# Designing a nanobody against Roseobacteraceae dihydrodipicolinate reductase

Target sequence: MRLCRALMPLVLLLCGPVSAQTQLSPEEFMDHAAGRTLTFESLGTGRLVGIEEFLSRQRTVWARSDGSCTYGEVTLTDSQVCFRYEDQWGVNHCWTPYEVDGTIIVVSPGGSRQRVSRITDQPVACYDPPMS

Starting nanobody, numbered sequentially along the chain: EVKLVESGGGLVQPGGSLRLSCAASGGIGSIVLMGWYRQTPGKQRDLVADILSSGNILYGDSVKGRFTISRDNTKNTVYLQMNSLKPEDTAVYYCARIDRVPSGLFYRPYSYWGQGTQVTVSS

This is the structural model for those sequences.
């Protein structure tokens, strides 16, 4: 059995990295997302940011934490997945995706981080229709 | 319940034009989106064009400037005008429609697809 507490801290220090971090291409992210519904939570606080249903590789429904929805379009750059929403058409939200220990994380240019906490095949639910 | 009927496909020479139509009938929800996707054997469906109920339009990069989507709300019909056709445009073209359907206290998007129409661009 584990007998020596001083040895256990030293052994833990000699263990290599506990996680692997891999940047995903935008196409690899979309292979996970297309046809599915992804829940995004703030990495720092764990609060729900929103739920995005990927109707196709190019069109989404974004459900906010208050239950309101908007429709988005997806564009890809060399390294980022970008979203534009009908109710805020002038704003393009771009994210660099990563995989960390089997979990997808997205990072904005400003350093904001979100975790994909759930992936399902279920459609989003909207209390208010998108403005259209 | 929702029925989508495509027409207008066929064989055309490079540089030619075709006009696809998709007539929609039925459904209990409100239309959110109508549009066109295309597929070649062994590949995933690609967006060609769609139009939201707001009128907002999205084109696939390879067709932008050559194809034009439009709709006639009085006939529940969406059209795709395809100009300057290239051999790479050869595919099965599918009409797509997304409805917002009431479900208790909320709404759910439902997707509908047509059976497809073949477009072949060759000399």
């Amino acid at each position: 059995m584990r007998l020596c507490r001083a040895l256990m801290p030293l052994v833990l220090l000699l263990c290599g990295p506990v996680s692997a971090q891999t940047q995903l291409s935008p196409e690899e992210f979309m292979d996970h997302a297309a046809g599915r519904t992804l829940t995004f939570e703030s990495l720092g606080t764990g609060r729900l940011v929103g739920i995005e249903e990927f109707l196709s590789r190019q069109r989404t429904v974004w459900a906010r934490s208050d239950g309101s929805c908007t429709y988005g379009e997806v564009t890809l750059t060399d390294s980022q997945v970008c979203f534009r929403y009908e109710d805020q058409w002038g704003v393009n939200h771009c994210w660099t995706p990563y995989e960390v220990d089997g979990t997808i994380i997205v990072v904005s240019p400003g350093g904001s981080r979100q975790r994909v906490s759930r992936i399902t095949d279920q459609p989003v639910a909207c209390y208010d229709p998108p403005m259209s | 319940e929702v029925k989508l009927v495509e027409s207008g496909g066929g064989l055309v020479q490079p540089g030619g034009s075709l006009r696809l139509s998709c007539a929609a009938s039925g459904g209990i929800g409100s239309i959110v989106l109508m549009g066109w996707y295309r597929q070649t054997p062994g590949k995933q469906r690609d967006l060609v064009a769609d139009i939201l109920s707001s009128g907002n339009i999205l084109y696939g990069d390879s067709v932008k400037g050559r194809f034009t989507i439009s709709r006639d709300n009085t006939k529940n019909t969406v059209y795709l005008q395809m100009n300057s056709l290239k051999p790479e445009d050869t595919a099965v073209y599918y009409c797509a429609r997304i409805d917002r359907v009431p479900s208790g206290l909320f709404y759910r998007p439902y997707s509908y697809w047509g059976q497809g129409t073949q477009v072949t661009v060759s000399s």

All structures and binding changes here are computed predictions, unconfirmed by measurement.

## 1. Ser54Ile

The binder's Ser54, in CDR2, hydrogen-bonds to target Glu86 and touches Ser132. Is predicted binding stronger or weaker with Ser54Ile?

Result: Weaker, so the starting design stays. The variant cannot be placed reliably, but isoleucine lacks a hydroxyl and presumably forfeits the hydrogen bond.

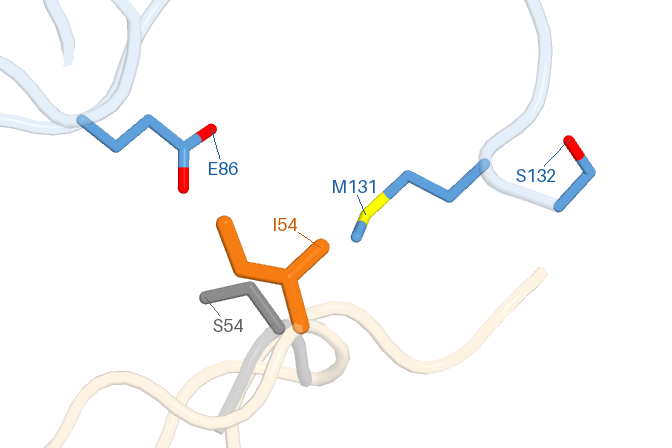
Ser54Ile, old side chain gray and new orange, with target Glu86, Met131 and Ser132 in blue. These views use one predicted model apiece and draw its polar contacts as dashes; only those that persist from model to model count as bonds in the text.

## 2. Leu52Asn

Leu52, in CDR2, rests against target Arg59 and Tyr71. How does the Leu52Asn variant stack up against the starting design?

Result: Far behind in predicted binding, with no dependable structure. Polar asparagine is probably a poor substitute for leucine's hydrophobic packing.

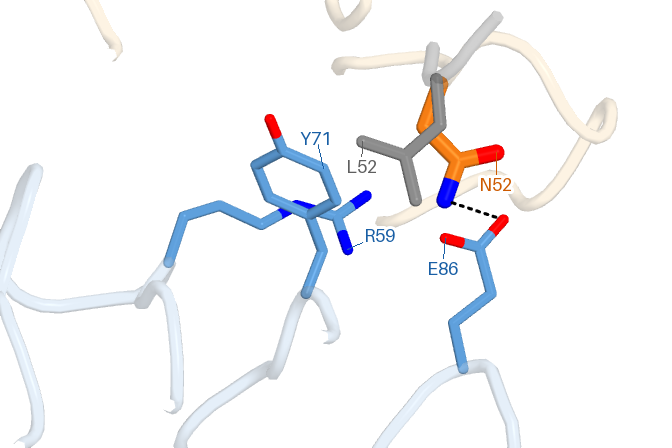
Leu52Asn with target Arg59, Tyr71 and Glu86.

## 3. Asn56Ser and Ile98Leu

Asn56 in CDR2 touches target Trp89, and Ile98 in CDR3 touches target Leu55. Would the nanobody bind better or worse after Asn56Ser and Ile98Leu together?

Result: Worse, by prediction, and neither is kept. The pose is uncertain, and either replacement could be responsible.

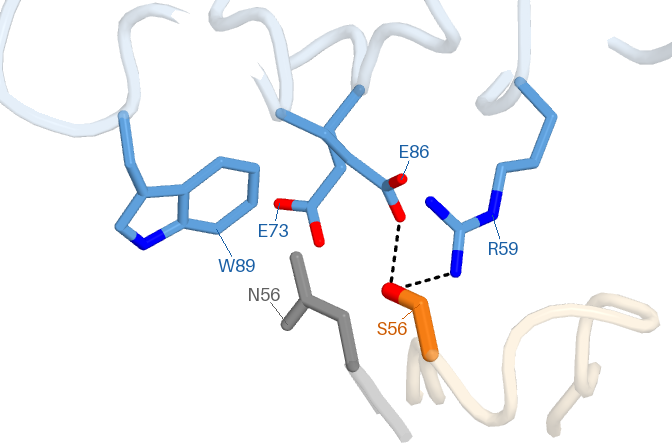
Asn56Ser with target Arg59, Glu73, Glu86 and Trp89.

## 4. Arg108Tyr

Arg108, in CDR3, hydrogen-bonds to the backbone of target Pro123 and touches Ala125. Does binding get worse or better with Arg108Tyr?

Result: Far better, as computed, making this the best design so far. Tyr108 keeps Ala125 but loses the hydrogen bond, and binder Leu33 leaves target Arg59. Binder Leu105 now meets target Tyr127 and Pro130 and bonds backbone to backbone with Asp128. The ring may help seat CDR3 along this target loop.

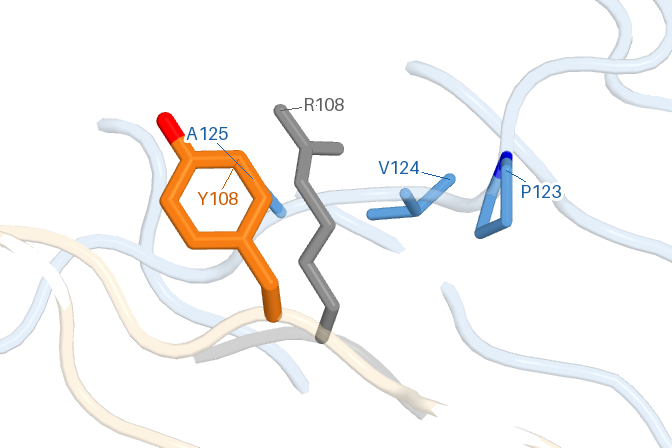
Arg108Tyr with target Pro123, Val124 and Ala125.

## 5. Leu52Trp

Binder Leu52 now touches target Glu86 as well as Arg59 and Tyr71. If Leu52Trp is introduced, does binding go down?

Result: Yes, predicted binding drops sharply, so leucine stays. No trustworthy pose emerges, but tryptophan may be too bulky here.

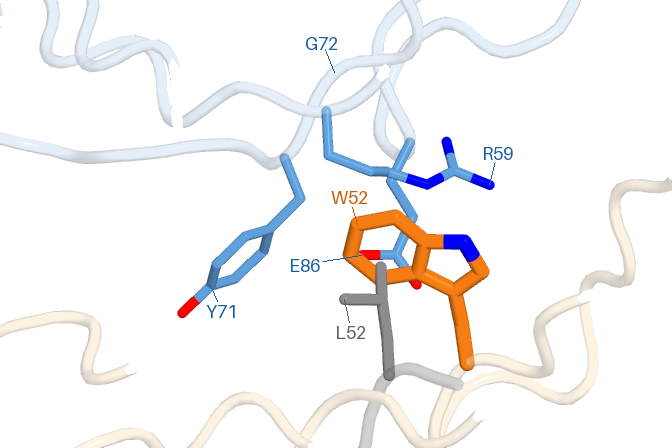
Leu52Trp with target Arg59, Tyr71, Gly72 and Glu86.

## 6. Val32Trp and Pro109Arg

Val32 in CDR1 contacts target Tyr71, while Pro109 in CDR3 contacts target Pro123 and Val124. Is binding stronger or weaker with Val32Trp plus Pro109Arg?

Result: Weaker, by prediction, and both are dropped. Trp32 adds target Leu55, while Arg109 forms a salt bridge with target Glu53, touches Val61 and bonds to the Val124 backbone. Binder Leu52, however, loses target Tyr71 and Glu86. That may outweigh the gains, though neither replacement can be singled out.

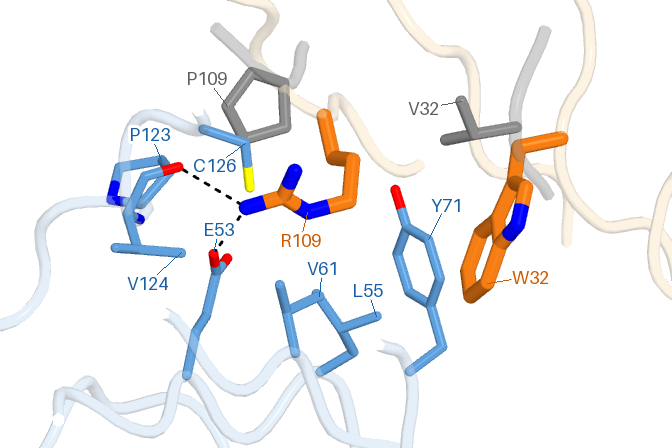
Val32Trp and Pro109Arg with target Glu53, Leu55, Val61, Tyr71, Pro123 and Val124.

## 7. Ser54Gly

Binder Ser54 still hydrogen-bonds to target Glu86. How does the Ser54Gly variant compare with the best design so far?

Result: Far behind in modelled binding. Glycine only grazes Glu86. Isoleucine also fares worse here, which suggests that serine's hydroxyl matters.

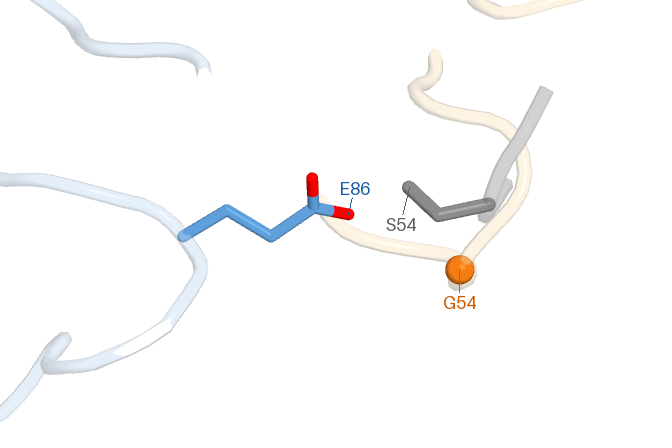
Ser54Gly with target Glu86.

## 8. Pro109Tyr

Binder Pro109 lies against target Pro123 and Val124. Would the nanobody bind better or worse after Pro109Tyr?

Result: Better, as predicted by the computation, and the replacement is carried forward. Tyr109 reaches Val61 and Tyr71 on the target's strands, a surface that plausibly suits an aromatic ring. Among other shifts, binder Arg100 gains a salt bridge with target Asp128.

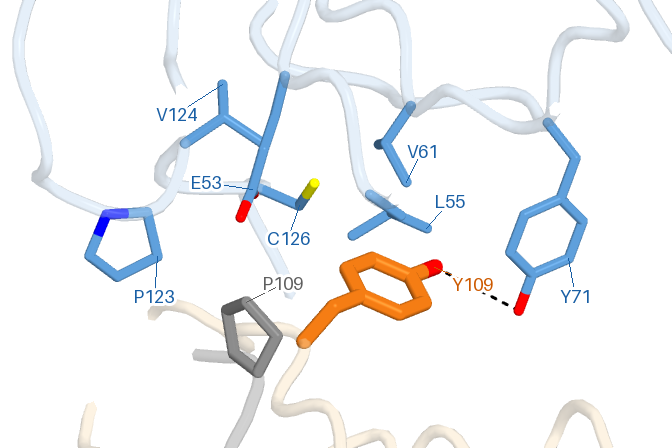
Pro109Tyr with target Val61, Tyr71, Pro123 and Val124.

## 9. Phe106Asn

Phe106, in CDR3, covers target Ala125, Cys126 and Tyr127. Can you tell whether binding gets worse or better with Phe106Asn?

Result: Worse, the prediction says. Asparagine keeps Ala125 and Cys126 but misses Tyr127, so lost aromatic packing is the likely cost.

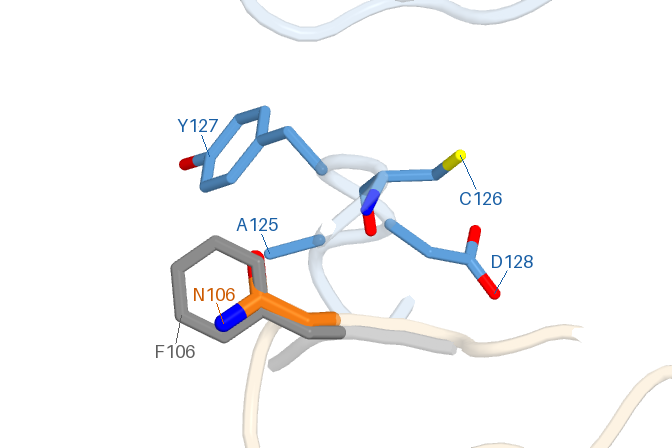
Phe106Asn with target Ala125 through Asp128.

## 10. Tyr108Arg

Binder Tyr108 now spans target Pro123, Val124 and Ala125. If Tyr108Arg restores the original residue, does binding go down?

Result: Yes, computed binding falls steeply. Arginine touches only Pro123, and binder Arg100 and Leu105 lose their bonds to target Asp128. This supports the idea that tyrosine steadies the surrounding CDR3 contacts.

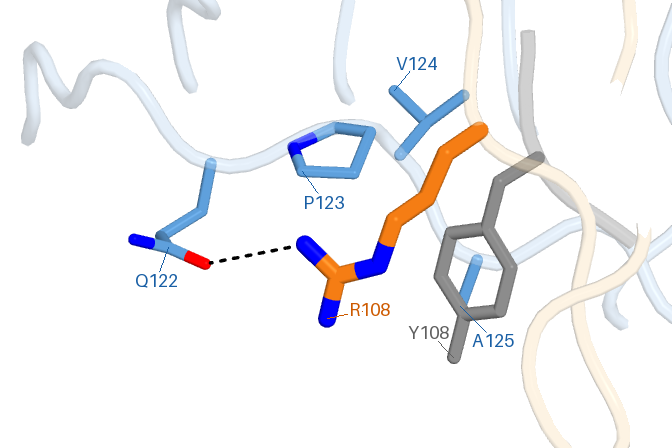
Tyr108Arg with target Gln122 through Ala125.

## 11. Phe106Gly

Binder Phe106 still lies along target Ala125 through Tyr127. Pick the word for the Phe106Gly variant's binding: stronger or weaker?

Result: Much weaker, by prediction. Glycine merely brushes Cys126 and Tyr127, and binder Arg100 and Leu105 again lose their bonds to target Asp128. Removing the side chain probably both sacrifices packing and loosens the loop.

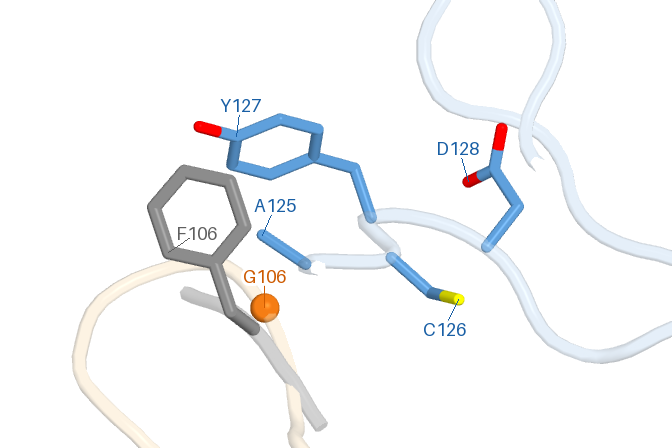
Phe106Gly with target Ala125 through Asp128.

## 12. Tyr107Ile

Tyr107, in CDR3, shares a backbone hydrogen bond with target Cys126 and leans on that residue and Asp128. How does Tyr107Ile stack up against the best design so far?

Result: Far behind in predicted binding. Isoleucine retains the hydrogen bond and the Asp128 contact but loses the packing against Cys126. Backbone pairing alone appears insufficient.

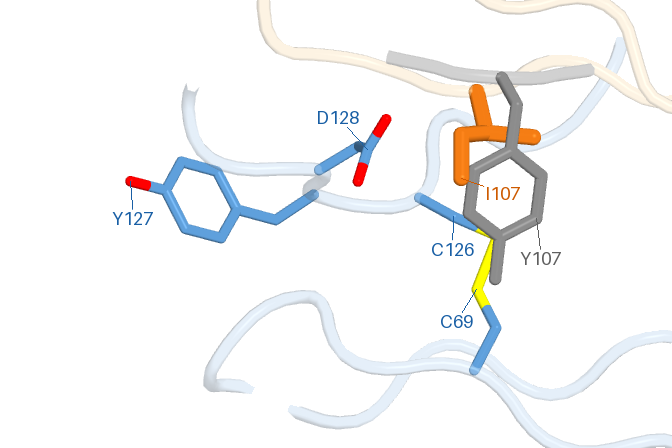
Tyr107Ile with target Cys69, Cys126, Tyr127 and Asp128.

## 13. Leu52Tyr

Binder Leu52 currently sits against target Arg59 and Tyr71. Would binding be better or worse after Leu52Tyr?

Result: Far worse, as modelled, although tyrosine hydrogen-bonds to target Arg59 and touches Tyr71, Glu86 and Trp89. In the binder's framework, Tyr37 loses its bond to target Ser56, and Leu47 leaves target Gln58. The larger ring may displace neighbouring contacts.

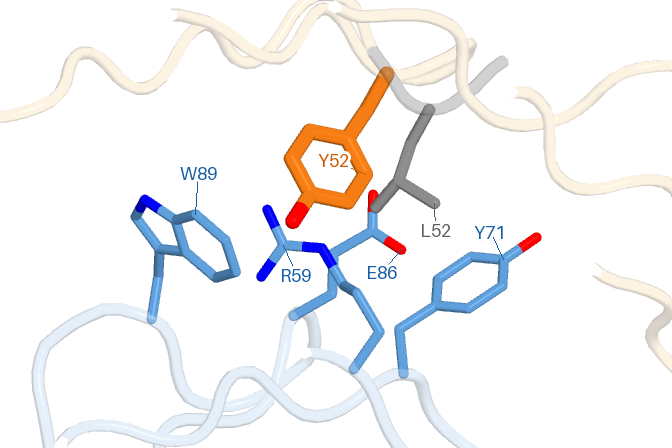
Leu52Tyr with target Arg59, Tyr71, Glu86 and Trp89.

## 14. Val32Ala and Leu58Ile

Binder Val32 touches target Tyr71, and Leu58 in CDR2 touches target Arg59 and Glu73. Does binding get worse or better with Val32Ala plus Leu58Ile?

Result: Better, by prediction, and both are kept. Ala32 retains Tyr71, Ile58 adds target Gln58, and binder Asp50 gains packing against target Arg59. The fit may be snugger, but neither replacement is tested alone.

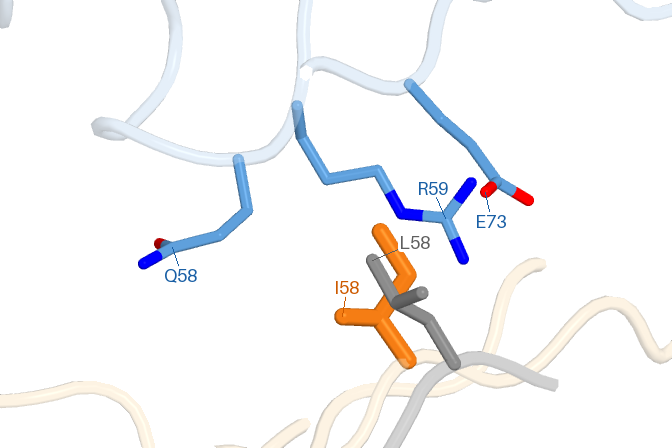
Leu58Ile with target Gln58, Arg59 and Glu73.

## 15. Ile58Asn

Binder Ile58 nestles against target Gln58, Arg59 and Glu73. With Ile58Asn, does binding go down?

Result: Yes, predicted binding drops greatly. Asparagine keeps only a faint contact with Arg59, and binder Tyr109 loses a hydrogen bond to target Tyr71. Although polar, these target side chains probably offer their carbon stems to a hydrophobic partner.

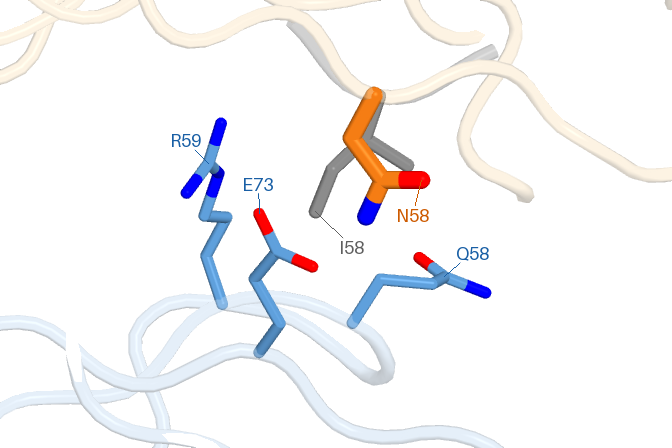
Ile58Asn with target Gln58, Arg59 and Glu73.

## 16. Tyr107Pro

Binder Tyr107 still pairs with the backbone of target Cys126 and touches Asp128. Is the Tyr107Pro variant's binding stronger or weaker?

Result: Much weaker, as computed, with no reliable pose. Proline lacks both an amide hydrogen and an aromatic ring, so it likely disrupts backbone pairing and packing alike.

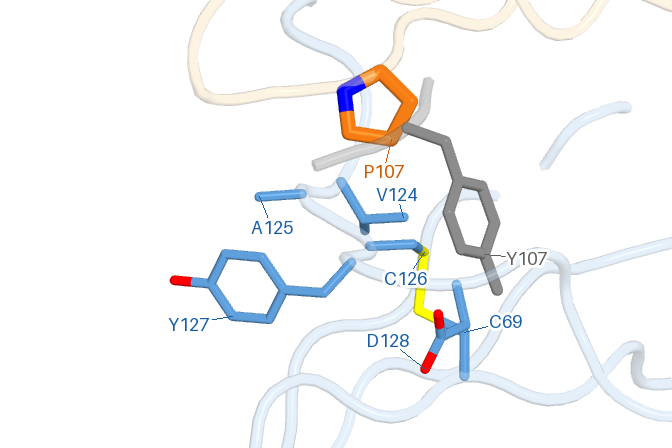
Tyr107Pro with target Cys69 and Val124 through Asp128.

## What the target wants

The best design overall carries Val32Ala, Leu58Ile, Arg108Tyr and Pro109Tyr. It is predicted to bind far better than the start, with a confidently modelled interface.

Final sequence: EVKLVESGGGLVQPGGSLRLSCAASGGIGSIALMGWYRQTPGKQRDLVADILSSGNIIYGDSVKGRFTISRDNTKNTVYLQMNSLKPEDTAVYYCARIDRVPSGLFYYYYSYWGQGTQVTVSS

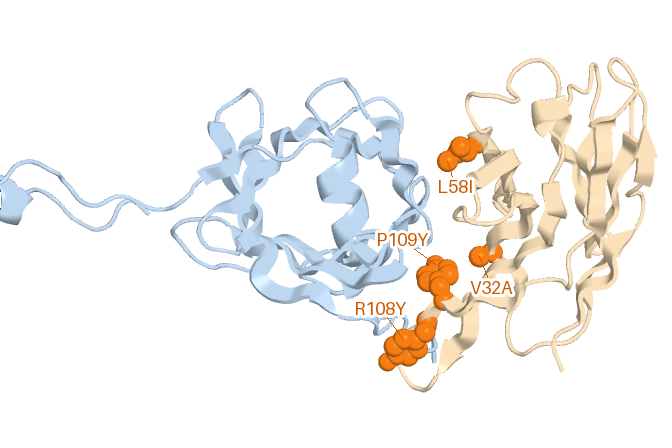
The final complex, target pale blue and binder pale orange, with the replaced side chains as orange spheres.

The predictions favor an aromatic CDR3 laid along the target loop from Pro123 to Pro129. Binder Phe106, Tyr107 and Tyr108 supply packing, Leu105 and Tyr107 supply backbone hydrogen bonds, and Arg100 pairs with target Asp128. Binder Tyr109 extends the interface to target Val61 and Tyr71.

In CDR2, they favor medium-sized hydrophobic side chains, Leu52 and Ile58, around target Arg59, which also forms a salt bridge with binder Asp50. Ser54 offers a hydroxyl to target Glu86. In CDR1, alanine suffices at position 32, at least alongside Ile58.

The predictions disfavor asparagine or large aromatics at binder position 52, asparagine at 58, losing the hydroxyl at 54, and removing any ring from 106 through 108. New salt bridges or hydrogen bonds need not improve predicted binding when established contacts give way.